Client: The target is the flagellar basal body rod protein FlgB from Pandoraea: MSSIFETATVQEIASALDRAVLRQQVGAANIANANVGGYIAKQVTFDAHMTAMGVSAQRSSARGALPAGVTVRDRLDNDGLPQPVQLDQEVAELSQNSLNFQALTKALGKQFAMLAVAVADGKR

The starting minibinder is: MDIRKILIRTLQADIALLTAFIDISKDDEKLKPKLPKAKDTYDKVKKLIDDVKSPDGDPRSESILDSIIDNIDASLEVAKDIRKILS

A model of the two together, with the target as the first chain:
């Protein structure tokens, strides 16, 4: 059964789930800190174009292992100023991310259903 | 990566969101009426994590995956309720 874990499709779904997990965790932290004075909303940046550690030149704080090419940064407004948490926007963004979780889980389900039919002489 | 681990991490991310909703709802008069639904959803997701962790279950089964989708949908309902109050 380990062969399913090696398919390119499953690996791409897994990578998308990892990114969605990080977005949800960062957004949940923003929501939990919305009432903390001085708290700056955080956002996830995926890195293809982010190599220069611009937000912090020093050692970043240990927030657990991040996937390669992923950083968590302060959210800035259009003028480049730190943006506080806007709760309604954070909840809306996490709702969209939760729809992404559903779509990815459905995609996994389709992959597994195809395998189950091939193995179990499927009835459908 | 192990499919069981991927699904557990997905559900744990949903738990983080529900925890945040519970935290802001218990201290806000407008959001407090939504607290029971948020707590109920949280409890269901916690139980589902246990089911996905169980070695007796098949994490790739249609039943498990449908339960994950249904519980994420329930979390989306909580989010919609909160968003409506905040707007």
């Amino acid at each position: 059964m380990s062969s399913i874990f090696e398919t390119a499709t499953v690996q791409e779904i897994a990578s998308a789930l990892d990114r969605a997990v990080l977005r949800q965790q960062v957004g949940a932290a923003n929501i939990a800190n919305a009432n903390v004075g001085g708290y700056i909303a955080k956002q996830v940046t995926f890195d293809a174009h982010m190599t220069a550690m611009g937000v912090s030149a020093q050692r970043s704080s240990a927030r657990g292992a991040l996937p390669a090419g992923v950083t968590v940064r302060d959210r800035l407004d259009n003028d480049g100023l730190p943006q506080p948490v806007q709760l309604d926007q954070e909840v809306a963004e996490l709702s969209q991310n939760s729809l992404n979780f559903q779509a990815l889980t459905k995609a996994l389900g389709k992959q597994f259903a195809m395998l189950a039919v091939a193995v179990a002489d499927g009835k459908r | 990566m192990d499919i069981r681990k991927i699904l557990i991490r997905t559900l744990q991310a949903d738990i983080a969101l529900l925890t945040a909703f519970i935290d802001i709802s218990k201290d806000d008069e407008k959001l407090k009426p939504k607290l029971p639904k948020a707590k109920d959803t949280y409890d269901k997701v916690k139980k589902l994590i246990d089911d996905v962790k169980s070695p007796d279950g098949d994490p790739r089964s249609e039943s498990i995956l449908d339960s994950i989708i249904d519980n994420i949908d329930a979390s989306l309902e909580v989010a919609k309720d909160i968003r409506k109050i905040l707007s």

Consultant: All structures here are models, and the effects on binding are estimates that have not been tested experimentally.

Client: What does L65I do in the binder?

Consultant: Predicted binding is improved. In the binder's third helix, L65 lies against target T105 and F112, whereas isoleucine keeps F112 and trades T105 for G109. Glycine has no side chain, so it may leave room that suits a residue branching close to the backbone. Binder I82 also gains contact with target V91. This variant becomes the best design so far.

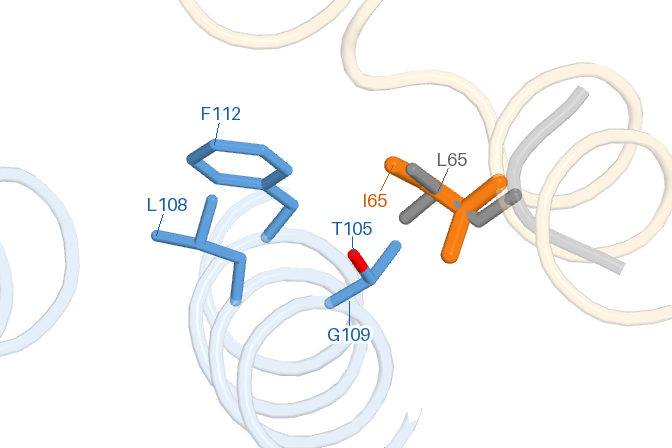
Binder L65I near target T105, L108, G109 and F112, with the old side chain in gray, the new one in orange and target residues in blue. These views use one predicted model apiece and draw its polar contacts as dashes; only those that persist from model to model count as bonds in the text.

Client: What about adding D14H, in the first helix?

Consultant: Predicted binding is greatly reduced. Aspartate only grazes target F101, while histidine rests against it, but the backbone hydrogen bond between binder I69 and target Q102 disappears. The ring contact looks reasonable, and these changes do not clearly explain so large a drop. D14 stays.

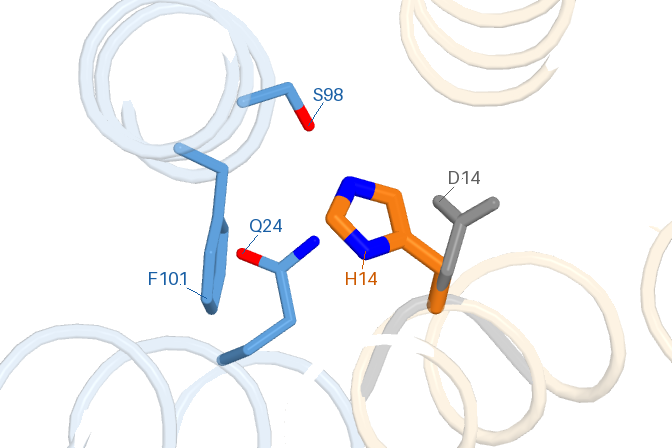
Binder D14H with target Q24, S98 and F101.

Client: How do R9K, A16K, I68A and L76V fare together?

Consultant: They sharply reduce predicted binding. K9 keeps the salt bridge to target D18, and K16 reaches target Q25, where alanine only brushed A28. In the third helix, however, A68 nearly loses target T105, and V76 keeps target S98 and L99 but not S95. The I69 hydrogen bond also goes. Thinner hydrophobic packing is a plausible cause, though no single mutation can be blamed, and none is kept.

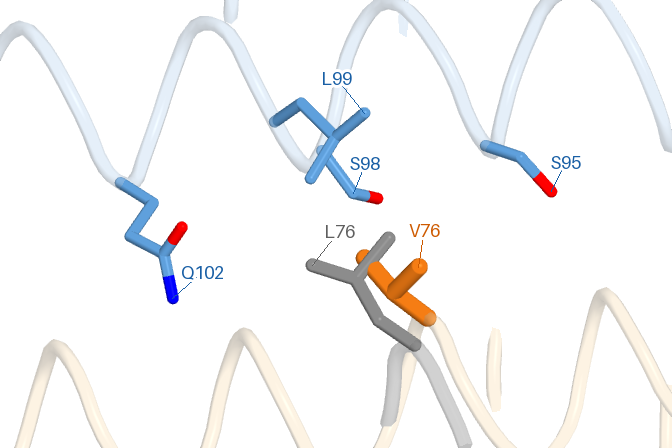
Binder L76V with target S95, S98, L99 and Q102.

Client: And A13S alone?

Consultant: Here predicted binding is reduced by a large margin. Serine touches the same target residues as alanine, V21 and Q24, and the I69 hydrogen bond is again missing. I infer that this spot in the first helix tolerates a hydroxyl poorly, since burying one without a partner is costly. Serine also favors a helix less than alanine does. A13 is retained.

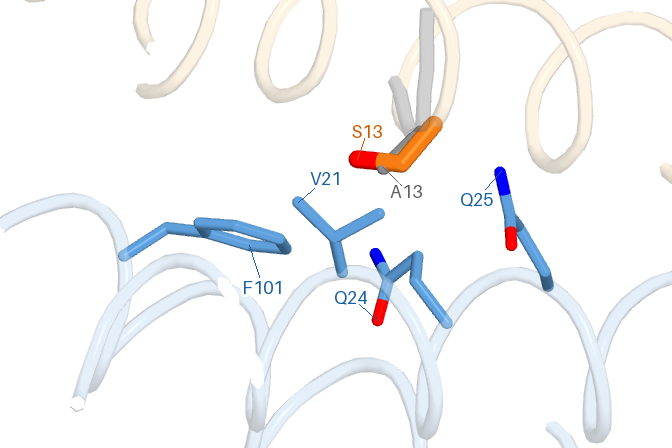
Binder A13S with target V21, Q24, Q25 and F101.

Client: What happens with D23K and A79L?

Consultant: The pair improves predicted binding. D23, in the first helix, has no lasting contact with the target, but lysine lies against target A32 and hydrogen bonds to its backbone. In the third helix, A79 only skims target V91 and S95, while leucine settles against L94 and S95. Binder I3 and A20 also gain target V10 and A32, respectively. Either mutation or both may be responsible, and both carry forward. The I69 hydrogen bond is lost here too, so it is evidently dispensable.

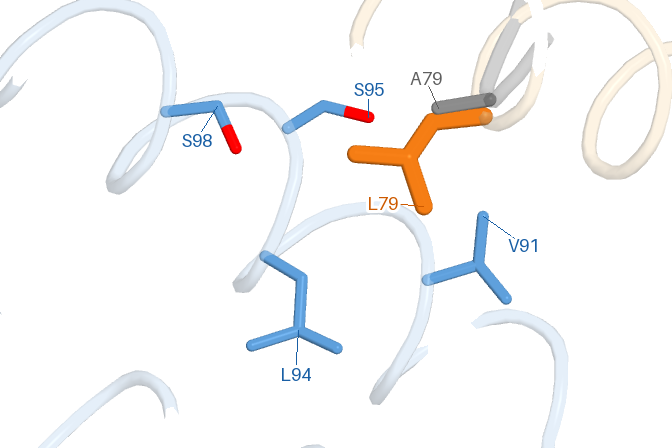
Binder A79L with target V91, L94, S95 and S98.

Client: What if L17Y and K23Y go onto that design?

Consultant: Predicted binding is reduced. L17 touches target Q24 and L94, but tyrosine keeps only L94. Y23 gives up the hydrogen bond to target A32 and hardly reaches that residue. Elsewhere, binder R9 and R60 gain target V21 and F5, while I69 loses Q102. The bulky rings may fit less well than the flexible chains they replace, and both are dropped.

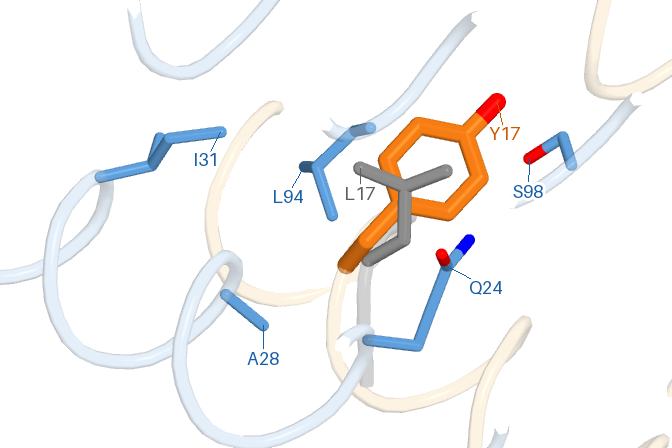
Binder L17Y with target Q24, A28, I31, L94 and S98.

Client: How about M1F, R9V, I24G and L86V?

Consultant: Predicted binding is drastically reduced, and the binder cannot be placed reliably, so the new contacts are unknown. Beforehand, M1 touches target A14, R9 pairs with D18, I24 covers I31 and L87, and L86 meets L87, D88 and V91. Valine cannot form a salt bridge, and glycine removes a hydrophobic side chain while loosening the helix. Any of these changes could contribute, and the best design so far stands.

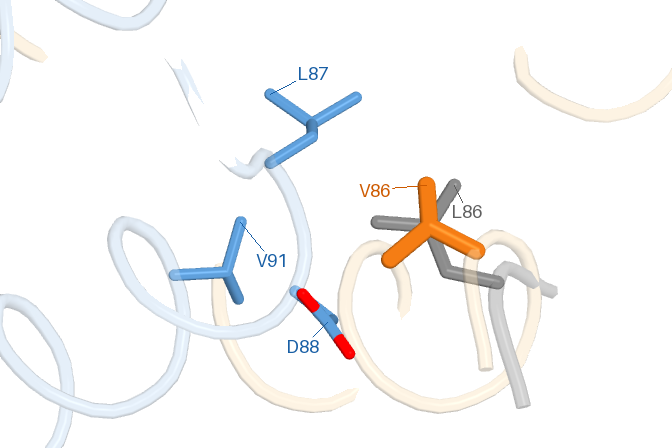
Binder L86V with target L87, D88 and V91.

Client: What does A38I do in the second helix?

Consultant: It improves predicted binding and is carried forward. Neither alanine nor isoleucine makes a consistent contact with the target, and the only interface change is that binder L86 loses target D88. The contacts do not explain the gain. A larger hydrophobic side chain might steady the binder's own fold, but that is conjecture.

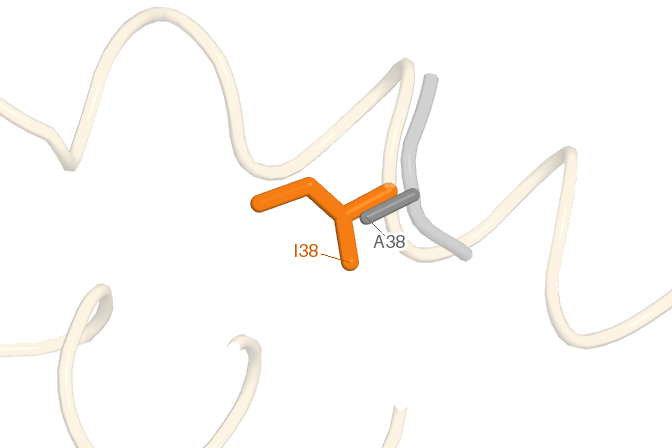
Binder A38I, with no target residue close enough to be drawn.

Client: And K80Q, in the third helix?

Consultant: Predicted binding is essentially unchanged. Neither side chain engages the target, so exchanging a charge for a neutral polar group probably matters little here. The best design so far keeps K80.

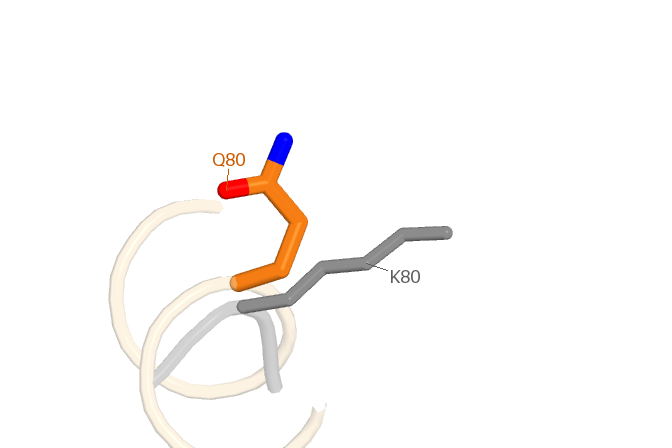
Binder K80Q, with no target residue near enough to show.

Client: What comes of I68V with L76F?

Consultant: This variant leaves predicted binding about where it was. V68 still touches target T105, and F76 covers target S95, S98 and L99 just as leucine does. Binder I82 and L86 gain target V91, while L17 loses L94 and L79 loses S95. Both positions stay hydrophobic and keep their partners, which may be why the pair is tolerated. It is not adopted.

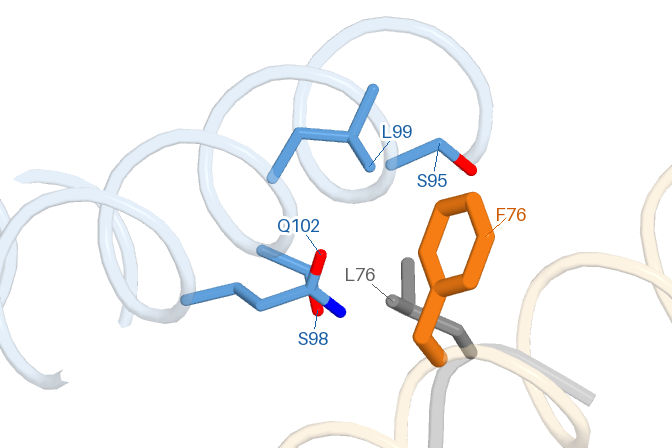
Binder L76F with target S95, S98, L99 and Q102.

Client: What about R9K by itself?

Consultant: There is no real change in predicted binding. Lysine preserves the salt bridge to target D18 and adds contact with target V21, so either positive side chain seems to serve. This also suggests that the drop in the earlier variant containing R9K came from its other mutations. R9 remains.

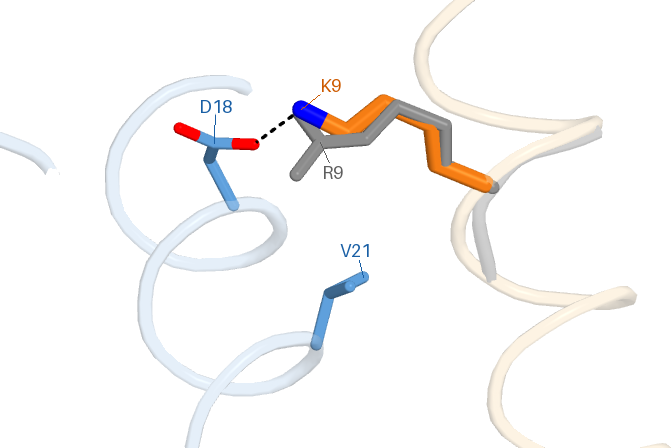
Binder R9K with target D18 and V21.

Client: How does the combination of D2E, A13F, K23E and I82L do?

Consultant: Predicted binding is severely reduced, with no trustworthy model of the complex. In the best design so far, D2 makes no regular target contact and I82 only brushes target V91. A13, however, nestles among target V21, Q24 and F101, where phenylalanine may be too large. Glutamate at binder position 23 also cannot donate lysine's hydrogen bond to target A32. Those are suspects rather than isolated causes, and the set is discarded.

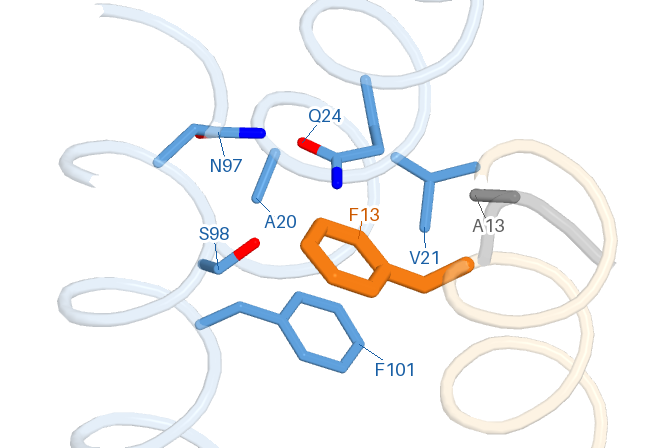
Binder A13F with target A20, V21, Q24, N97, S98 and F101.

Client: What about T10I, D14H, N71V and K80Q?

Consultant: Together they improve predicted binding, and all four enter the best design so far. T10 touches target F101, and the more hydrophobic isoleucine adds target L17. D14 only grazes target Q24, whereas histidine hydrogen bonds to it and lies against both Q24 and F101. Binder positions 71 and 80 stay clear of the target before and after. Binder M1 and I72 gain target V10 and T105, while binder I6, L17 and L79 lose target L17, L94 and S95, respectively.

D14H alone greatly reduced predicted binding in an earlier design, where it made no hydrogen bond to Q24. Its value may therefore depend on its surroundings, perhaps including I10 one helical turn away, but the credit cannot be divided.

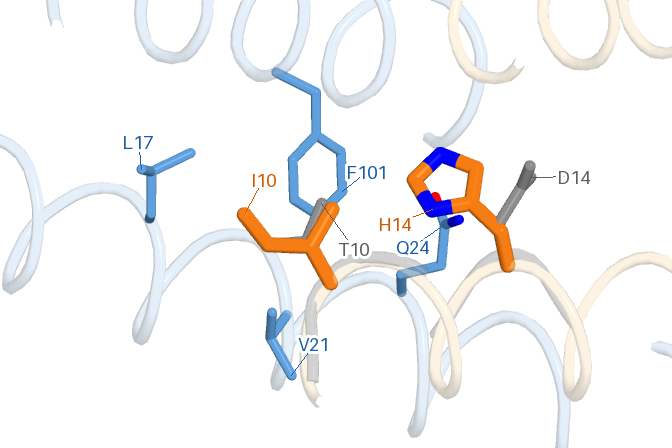
Binder T10I and D14H with target L17, V21, Q24 and F101.

Client: What is the effect of L17T and A20F?

Consultant: A large reduction in predicted binding. T17 replaces leucine's packing against target Q24 with a hydrogen bond, while binder H14 loses its own bond to that residue. F20 keeps target I31 and A32 but loses A28, and binder K23 lets go of A32 entirely. The ring may crowd a spot suited to alanine, and new contacts from binder L79 and I82 to target S95 and V91 apparently do not compensate. Neither mutation is kept.

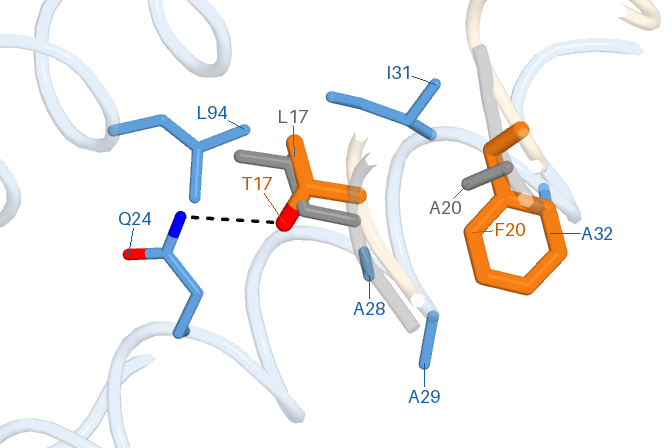
Binder A20F and L17T with target Q24, A28, A29, I31, A32 and L94.

Client: And R9I, L17V, L76M and L86M?

Consultant: Predicted binding is reduced, so the set is left out. I9 touches target V21 but forfeits the salt bridge to D18, and M76 loses target S95. Binder H14 loses its hydrogen bond, and M1 slips off target Q11 and A14. Meanwhile V17 adds target A28 and L94, M86 adds V91, and binder A13, I24 and I72 also gain contacts. The lost polar interactions may outweigh the extra packing.

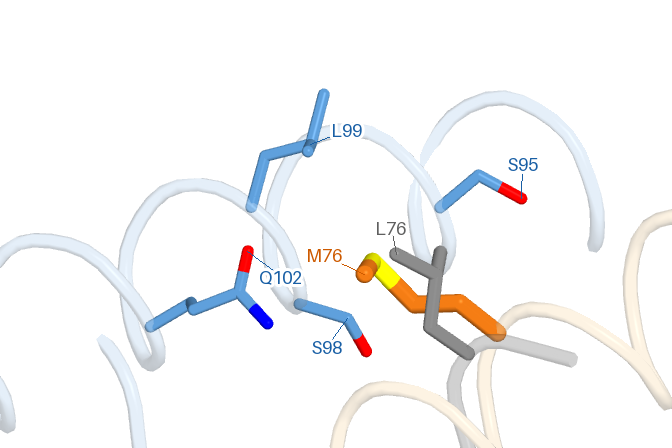
Binder L76M with target S95, S98, L99 and Q102.

Client: What does R83I do?

Consultant: Predicted binding is roughly unchanged. Near the end of the third helix, arginine lies against target V91 and A92. Isoleucine keeps only V91, which binder I82 now touches too. Packing seems to matter more than charge here, and R83 stays.

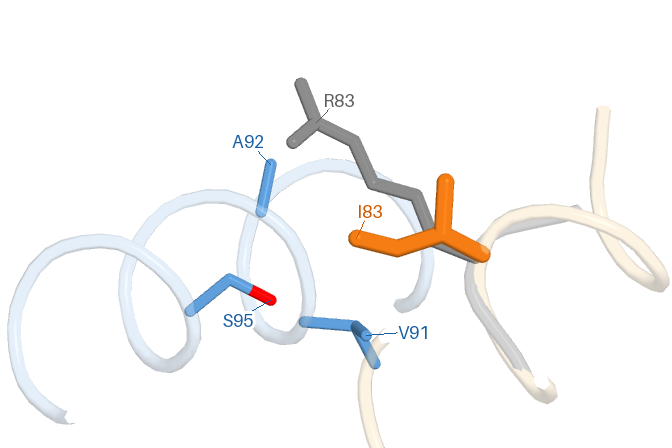
Binder R83I with target V91, A92 and S95.

Client: Which design is best overall?

Consultant: The one carrying T10I, D14H, D23K, A38I, L65I, N71V, A79L and K80Q. Its predicted binding is greatly improved over the start, and its interface is modeled with confidence: MDIRKILIRILQAHIALLTAFIKISKDDEKLKPKLPKIKDTYDKVKKLIDDVKSPDGDPRSESIIDSIIDVIDASLEVLQDIRKILS

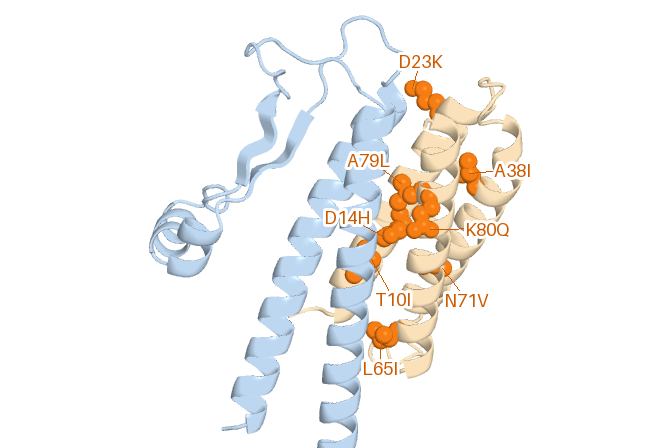
The whole final complex, with the target in pale blue, the binder in pale orange and side chains that differ from the start as orange spheres.

Client: So what does this target want from a binder?

Consultant: The predictions favor a largely hydrophobic face built from the binder's first and third helices. In the first, I10 meets target L17 and F101, while F21 and I24 cover target I31, V91 and L87. In the third, I65 meets target G109 and F112, I69 and I72 span the stretch from F101 to K106, and L76, L79 and L86 continue the packing toward L87. Alanine appears to suit the close approaches at binder positions 13 and 20, and leucine position 17.

The favored polar partners are a positive residue at binder position 9 for target D18, lysine at 23 for the A32 backbone and, depending on context, histidine at 14 for Q24. Binder D73 also hydrogen bonds to target Q102, though its contribution is untested. Positions 80 and 83 look tolerant, and a gain can come from outside the interface, as at 38.

The predictions argue most directly against serine at binder position 13. On the weaker evidence of combined mutations, they also disfavor large rings at 13, 17, 20 or 23, very small residues at 24 or 68, and loss of the positive charge at 9.